# Minibinder design against a DUF2993 domain-containing protein

Target, a bacterial DUF2993 domain-containing protein: MKIELSEEFLNKILPKIIKIQNVSNLRVEILENFINVKGSYLFIPFNFKLELLKISGSKISFLVEGAFSNFLPNINQKGIKFENKILEIDISQYIQDIEVRNMIIENGKVIIEL

Starting binder: DERKIEKIKNVFEKFLDEKEEKEEEEEEEEDEEEEEIRKKIKKLYENLQDFLSKILEKFKGGGGGAFLLAPILSVPFPFKIFIAVAASL

The two are predicted to dock like this:
Amino acid sequence: MKIELSEEFLNKILPKIIKIQNVSNLRVEILENFINVKGSYLFIPFNFKLELLKISGSKISFLVEGAFSNFLPNINQKGIKFENKILEIDISQYIQDIEVRNMIIENGKVIIEL
Amino acid sequence: DERKIEKIKNVFEKFLDEKEEKEEEEEEEEDEEEEEIRKKIKKLYENLQDFLSKILEKFKGGGGGAFLLAPILSVPFPFKIFIAVAASL
Repeated sequence: MKIELSEEFLNKILPKIIKIQNVSNLRVEILENFINVKGSYLFIPFNFKLELLKISGSKISFLVEGAFSNFLPNINQKGIKFENKILEIDISQYIQDIEVRNMIIENGKVIIEL
Repeated sequence: DERKIEKIKNVFEKFLDEKEEKEEEEEEEEDEEEEEIRKKIKKLYENLQDFLSKILEKFKGGGGGAFLLAPILSVPFPFKIFIAVAASL
């Protein structure tokens, strides 16, 4: 099964997911093997780069770079771990025996193969 | 298949629009599959929003960049939701 998510679709939905947290101009730019996340939190502009590092079973890992990335707190709960600039998401919290076979980030889209 | 993914996209977009407006009373005509998809999306969305709220509350008084976690964490939300919903159907 292939899940294809375009940059256009993500930019349509992402601002709606976090609208209640005072983020404005939230948008993504999908490039070769990384995603730029841009916007403003109230009066503070941000630009983070999420570079795909690896896929292991039900887990997908990204390297997070950007201004203030060294000041982000560590978290590890509910299948989301952030530590040492590495963001790891684990889908097995919601689906038993799930395997992510591949993830392709390029040309304004993300393709997830299950 | 592609039609299943497109249906999930449409239901997710409608769900988010509904949350934004809160006044949409007319239930847009959904078949049983679309309703099942919407229920799964709602459950996952609520769990993720609760998670975000707890993270922001935990670090709200600390200052610095803790509130910037929400934009970063919001990017994997579509991935988790779509993978979980698609795999469960």

All structures and effects on binding here are computed predictions, not measurements.

## Trial 1

L52F, A70V, L73R and F82M probably make a far worse binder. In the baseline, binder Leu52 and Ala70 graze target Ile18, binder Leu73 lies against target Ile75, and binder Phe82 meets target Ile3, Leu5 and Phe9. The variant has no reliable pose. Arginine's charge may suit its oily surroundings poorly, but no swap is isolated.

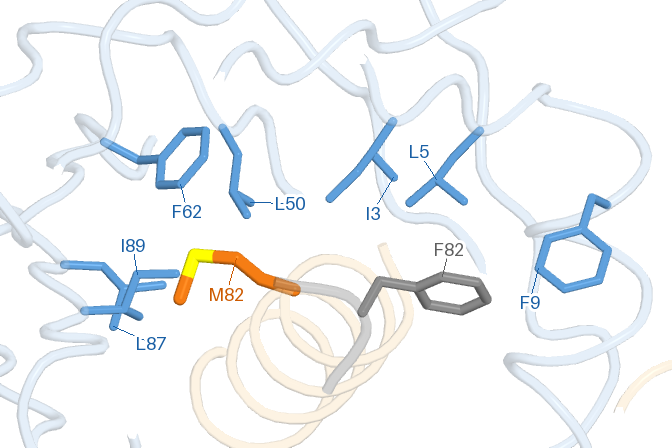
F82M overlaid on the baseline pose near target Ile3, Leu5 and Phe9, with the old side chain gray, the new orange and target residues blue. The close-ups each come from a single predicted structure, whose polar contacts are dashed; the text counts only contacts that most of the models share.

## Trial 2

Comparing Q49N, A66L, F82D and A84V with the baseline, the predicted advantage goes overwhelmingly to the baseline. Binder Gln49 hydrogen-bonds to the backbone of target Ile17, while binder Ala66 and Ala84 touch target Pro73 and Tyr94, respectively. The variant's placement is uncertain. Asparagine may be too short for that bond, and aspartate would bring charge to a hydrophobic patch.

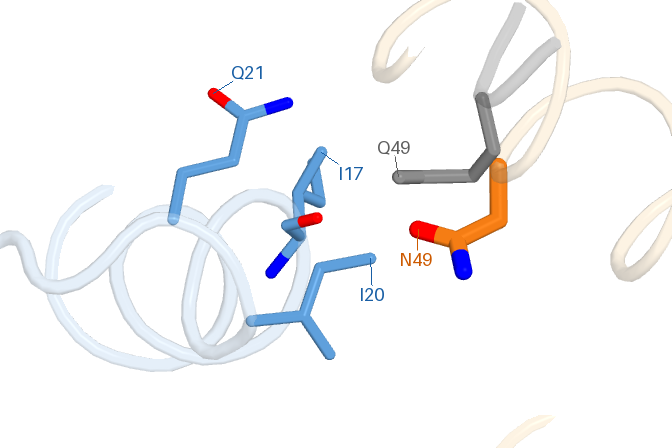
Q49N overlaid near target Ile17, Ile20 and Gln21.

## Trial 3

With F82M and A86L in place, predicted binding falls sharply. Binder Phe82 and Ala86 both rest on target Ile3. No dependable pose emerges, though leucine might crowd a space suited to alanine.

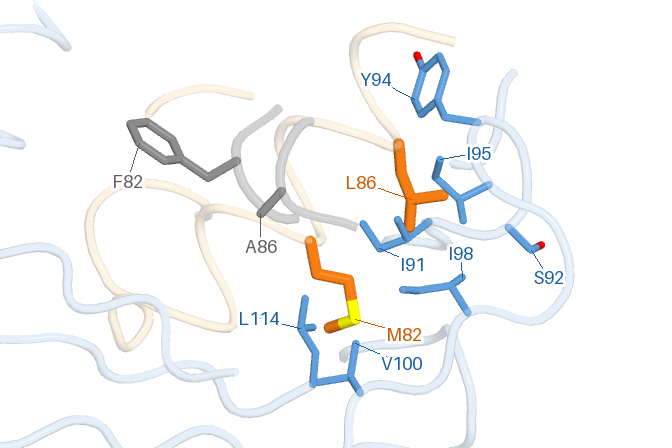
F82M and A86L overlaid near target Ile91, Tyr94 and Ile95.

## Trial 4

L44A, L68N, F79N and F82Y on the binder send modelled binding far below the baseline. Binder Leu44 touches target Tyr94, and binder Leu68 meets target Phe46, Phe48 and Phe68. Binder Phe79 nestles among target Leu5, Ile35, Phe62, Met103, Val110 and Ile112. The variant finds no clear pose, plausibly because small, polar asparagines replace these greasy contacts poorly.

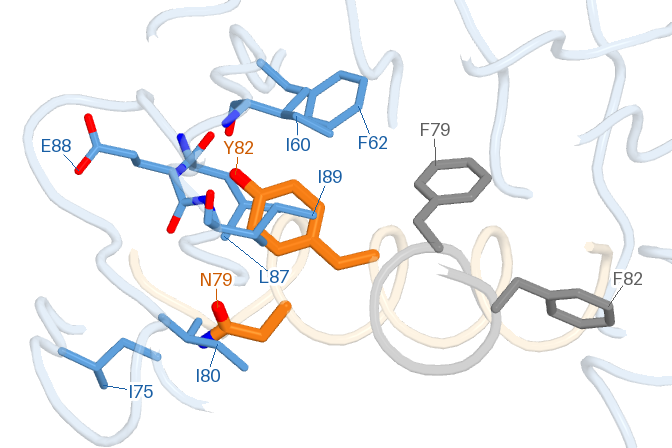
F79N and F82Y overlaid near target Phe62, Leu87 and Ile89.

## Trial 5

With F59N and F82M, computed binding weakens greatly. Binder Phe59 covers target Pro73 and Ile75. The variant cannot be placed reliably, and losing that nonpolar cover is one possible cause.

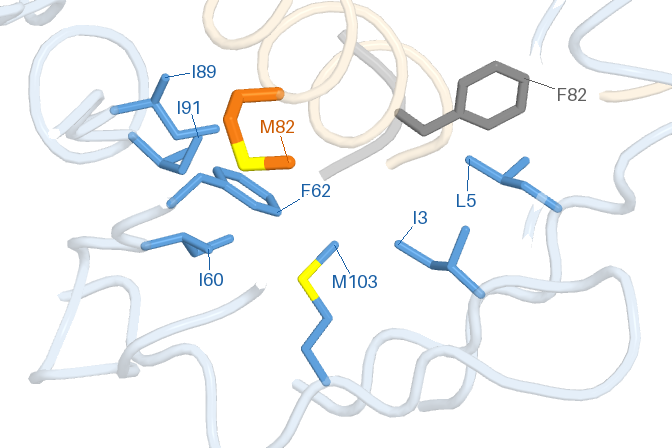
F82M overlaid near target Ile3, Leu5 and Phe62.

## Trial 6

For the binder carrying F12Y and L44V, predicted association is disfavored relative to the baseline. Binder Tyr12 retains the phenylalanine's contact with target Ile13 but trades Ile17 for Phe9. Binder Val44, shorter than leucine, loses target Tyr94. Elsewhere, binder Ala66 and Leu73 lose their contacts, and new ones with target Ile20, Tyr41 and Ile95 apparently fail to compensate.

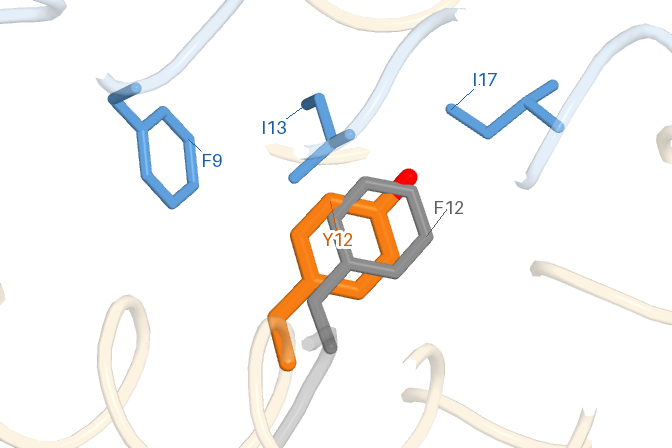
F12Y beside target Phe9, Ile13 and Ile17.

## Trial 7

A66S, F67Y, S74D and P78A probably give a much poorer binder. Binder Phe67 touches target Tyr41, binder Ser74 touches target Ile18, and binder Pro78 fits against target Leu10, Ile13, Leu14 and Ile17. No trustworthy pose results. Added polarity or the loss of proline's ring could be responsible.

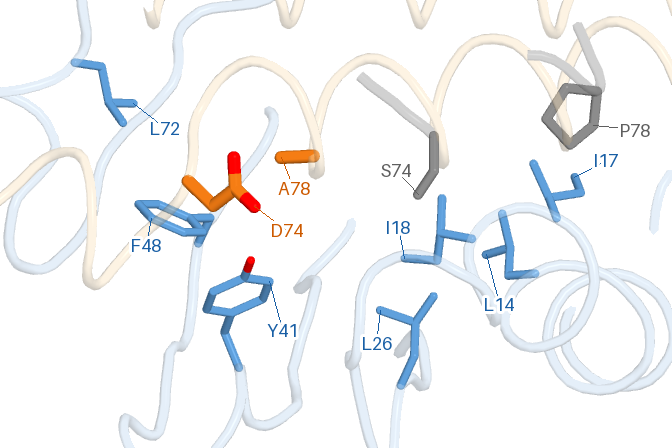
P78A and S74D overlaid near target Leu14, Ile17 and Ile18.

## Trial 8

Set against E20L and V75K, the baseline holds a large predicted advantage. Binder Glu20 only brushes target Lys16 and Lys19, whereas binder Val75 sits against target Val37 and Leu50. The variant's pose is unresolved, and a charged lysine at that hydrophobic spot seems the likelier cause.

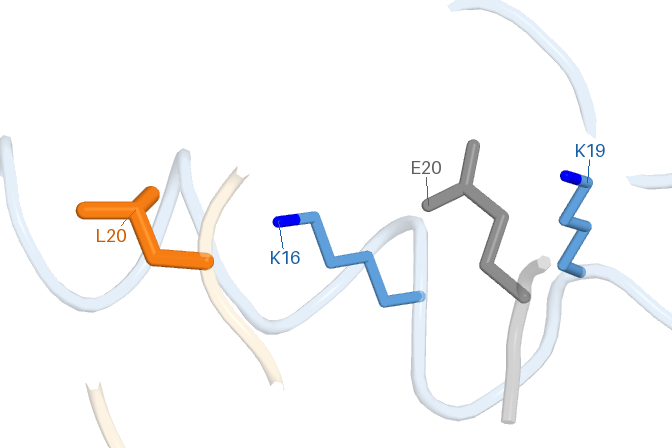
E20L overlaid near target Lys16 and Lys19.

## Trial 9

With K9Q and F82M in place, predicted binding rises, and this becomes the baseline. Binder Gln9 preserves the hydrogen bond to target Glu4's backbone and the contact with target Phe9. Binder Met82 keeps target Ile3, Leu5 and Phe9.

Binder Phe12 and Glu13 gain target Phe9, binder Phe79 trades target Phe62 for Leu10, and binder Leu73 loosens from target Ile75. Flexible methionine may let the helices settle differently, but neither swap is isolated. The earlier setbacks involving F82M may reflect its companion swaps.

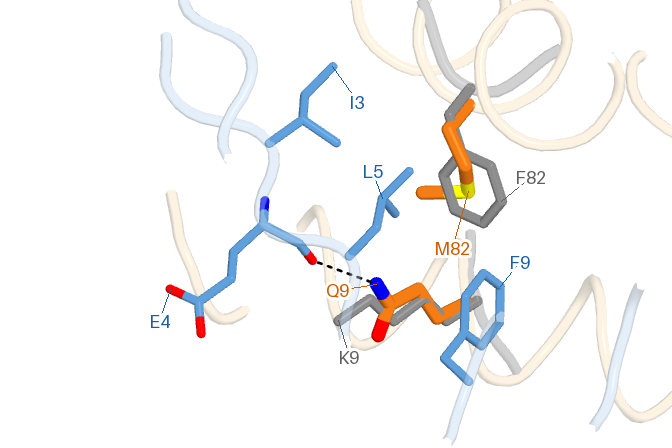
F82M and K9Q beside target Ile3, Glu4, Leu5 and Phe9.

## Trial 10

L16V and L73S take modelled binding well below the baseline. Binder Leu16 spans target Ile13, Lys16 and Ile17, while binder Leu73 now only skims the target. The variant lacks a clear pose. Valine has less reach and favors helices less than leucine, and serine gives up nonpolar surface, so either could matter.

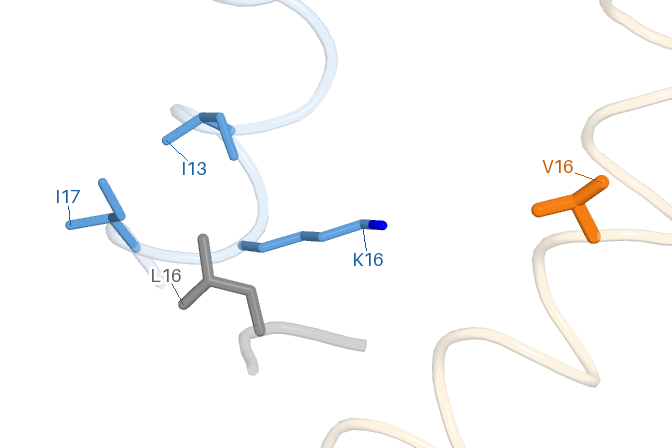
L16V overlaid near target Ile13, Lys16 and Ile17.

## Trial 11

With E13F, A70F, P78L and I83Y, expected binding weakens severely. Binder Glu13 touches target Phe9, binder Ala70 touches target Ile20, and binder Ile83 sits among target Ile3, Ile91, Ile112 and Leu114. No convincing pose is found. Every swap adds bulk, which may overfill the interface.

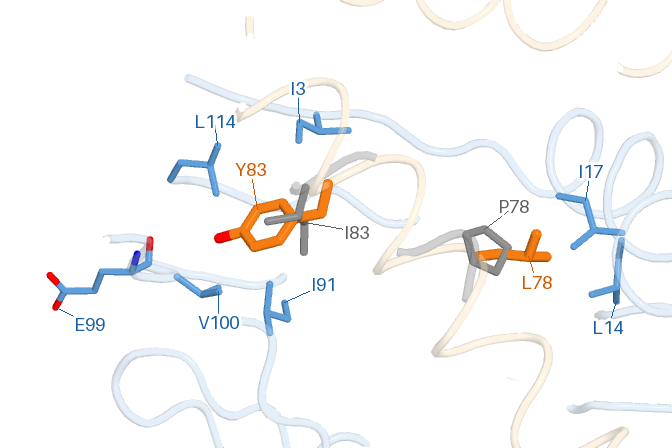
I83Y and P78L near target Ile3, Leu14, Ile17 and Ile91.

## Trial 12

For the binder carrying D17R, I55N, L69I and F79V, modelled association is strongly disfavored. Binder Asp17 forms a salt bridge with target Lys16, and binder Ile55 and Leu69 both touch target Ile75. The variant's position is uncertain. Arginine would face a like charge, and valine may underfill the pocket around binder Phe79.

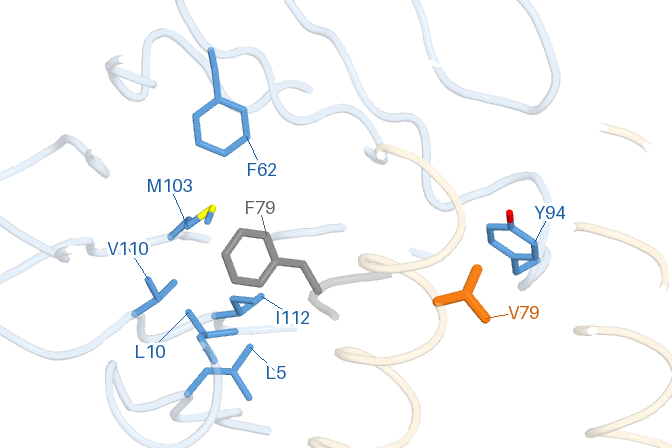
F79V overlaid near target Leu5, Leu10, Met103 and Ile112.

## Trial 13

L48I and L73V probably make a better binder, and both enter the baseline. Binder position 48 stays peripheral, grazing target Ile17 instead of Tyr94. Binder Val73 engages target Ile18, where leucine only skimmed Ile75, Ile80, Phe82 and Leu87. A compact hydrophobic residue may fit better here, though contacts with target Ile17 and Leu72 are lost elsewhere and the swaps are not separated.

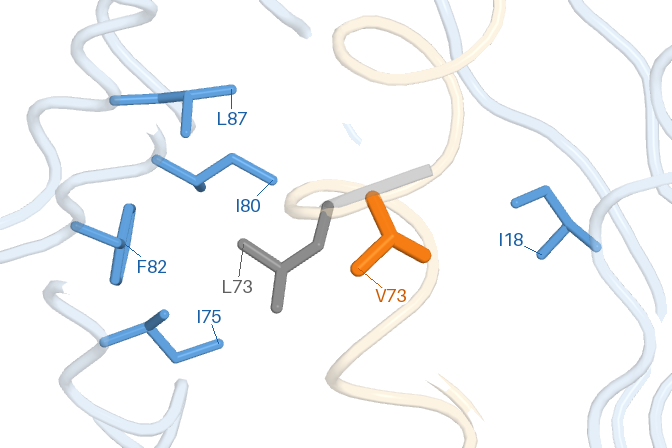
L73V with target Ile18, Ile75, Ile80, Phe82 and Leu87.

## Trial 14

Against L68I, L69K, S74A and M82N, the baseline has a wide predicted lead. Binder Leu68 now meets target Phe71 and Leu72, binder Leu69 meets target Pro73, and binder Met82 meets target Leu5 and Phe9. The variant has no settled pose, perhaps because lysine and asparagine put polar groups against nonpolar partners.

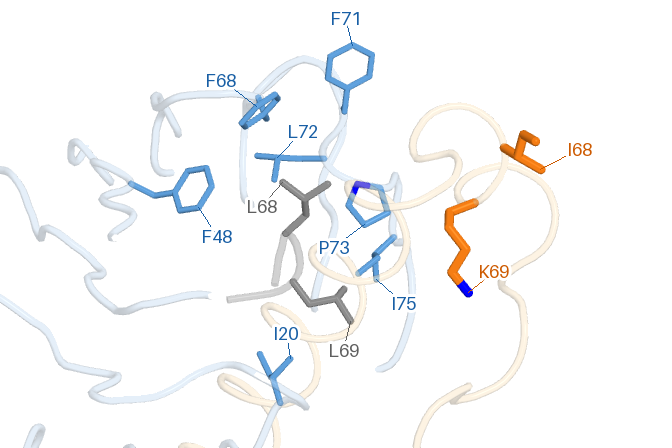
L68I and L69K overlaid near target Phe71, Leu72 and Pro73.

## Trial 15

With L44V and L56N in place, computed binding drops steeply. Binder Leu44 rests on target Tyr94, and binder Leu56 on target Ile20. No reliable pose remains. Valine may again fall short of the tyrosine, while asparagine removes a hydrophobic surface.

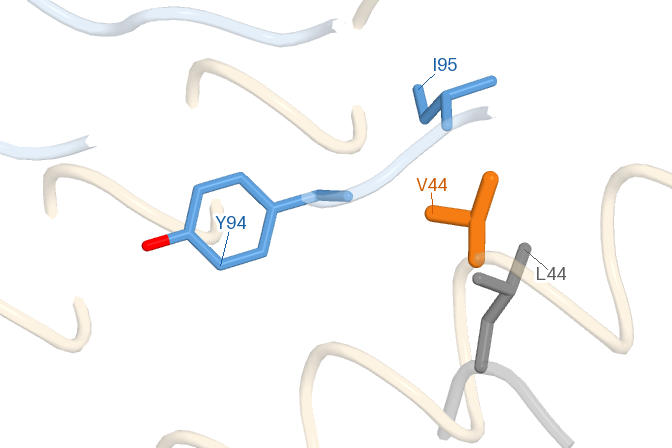
L44V near target Tyr94 and Ile95.

## Trial 16

L69F and S74R leave predicted binding far below the baseline. Binder Leu69 touches target Pro73, and binder Ser74 now sits against target Leu14 and Val37. The variant cannot be placed with confidence. Both replacements are larger, and arginine's charge probably suits this nonpolar site poorly.

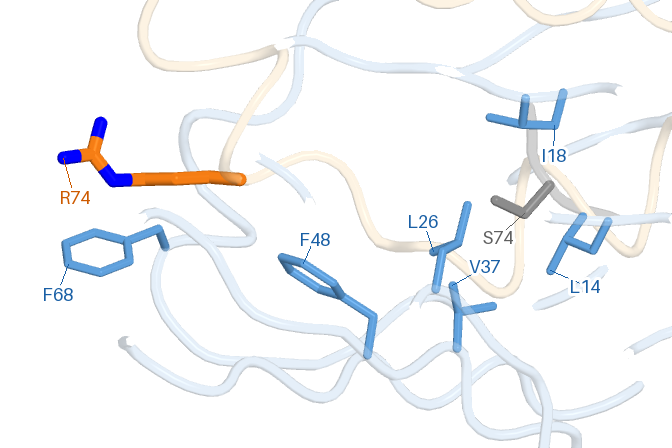
S74R overlaid near target Leu14, Ile18 and Val37.

## Trial 17

With E13V, G64P, G65F and P71I, predicted binding improves, and all are kept. Binder Val13 holds target Phe9 and adds Lys12. Binder Pro64 makes no lasting contact, where glycine grazed target Tyr41. Binder Phe65 reaches target Phe68, Phe71 and Leu72, where glycine had no stable partner. Binder Ile71 meets target Val23 and Phe46, replacing proline's contacts with Phe48, Val64 and Leu72. Binder Phe77 also regains target Ile17.

The new aromatic packing is a plausible contributor, but no swap can be credited alone.

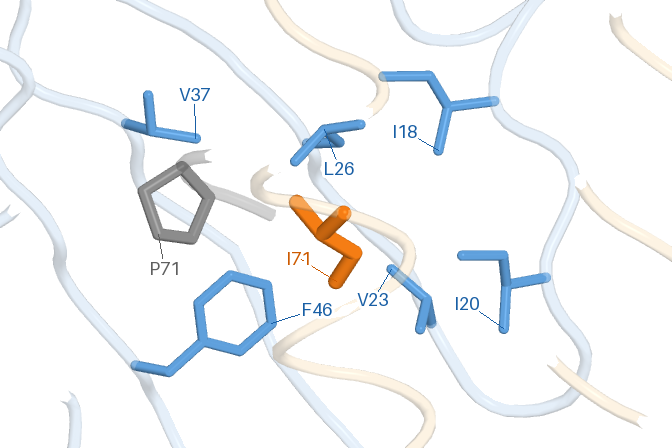
P71I near target Ile18, Val23 and Phe46, with the old binder overlaid on the new pose.

## Overall best design

The trial 17 design carries K9Q, E13V, L48I, G64P, G65F, P71I, L73V and F82M. It is predicted to bind far better than the start, with a confidently modelled interface.

Final sequence: DERKIEKIQNVFVKFLDEKEEKEEEEEEEEDEEEEEIRKKIKKLYENIQDFLSKILEKFKGGGPFAFLLAIIVSVPFPFKIMIAVAASL

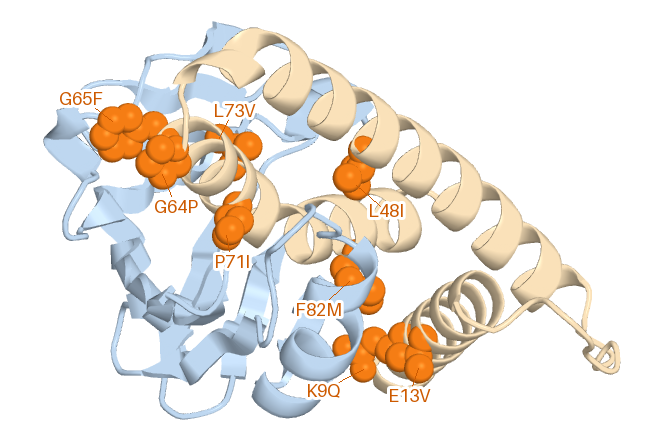
The final complex, with the target pale blue, the binder pale orange and side chains that differ from the start as orange spheres.

## What this target wants

The predictions favor a largely hydrophobic third helix lying along the target's nonpolar surface. At its center, binder Phe79 fills the pocket around target Leu5, Leu10, Ile35, Met103, Val110 and Ile112, flanked by binder Val75, Pro78, Met82 and Ile83. The best design also has an aromatic at binder position 65, aliphatic side chains at 68, 69 and 71 to 73, and small ones at 74 and 86.

On the other helices, the predictions favor keeping binder Phe12, Leu16, Leu44, Leu56 and Phe59 against nonpolar partners. Polar links remain at the edges: binder Gln9 and Gln49 bond to the target backbone, and binder Asp17 pairs with target Lys16.

The predictions disfavor adding charged or polar groups along the hydrophobic face, shrinking binder Phe79 or Leu44, and enlarging snugly packed residues. Because every trial combines swaps, these position-level preferences remain inferences.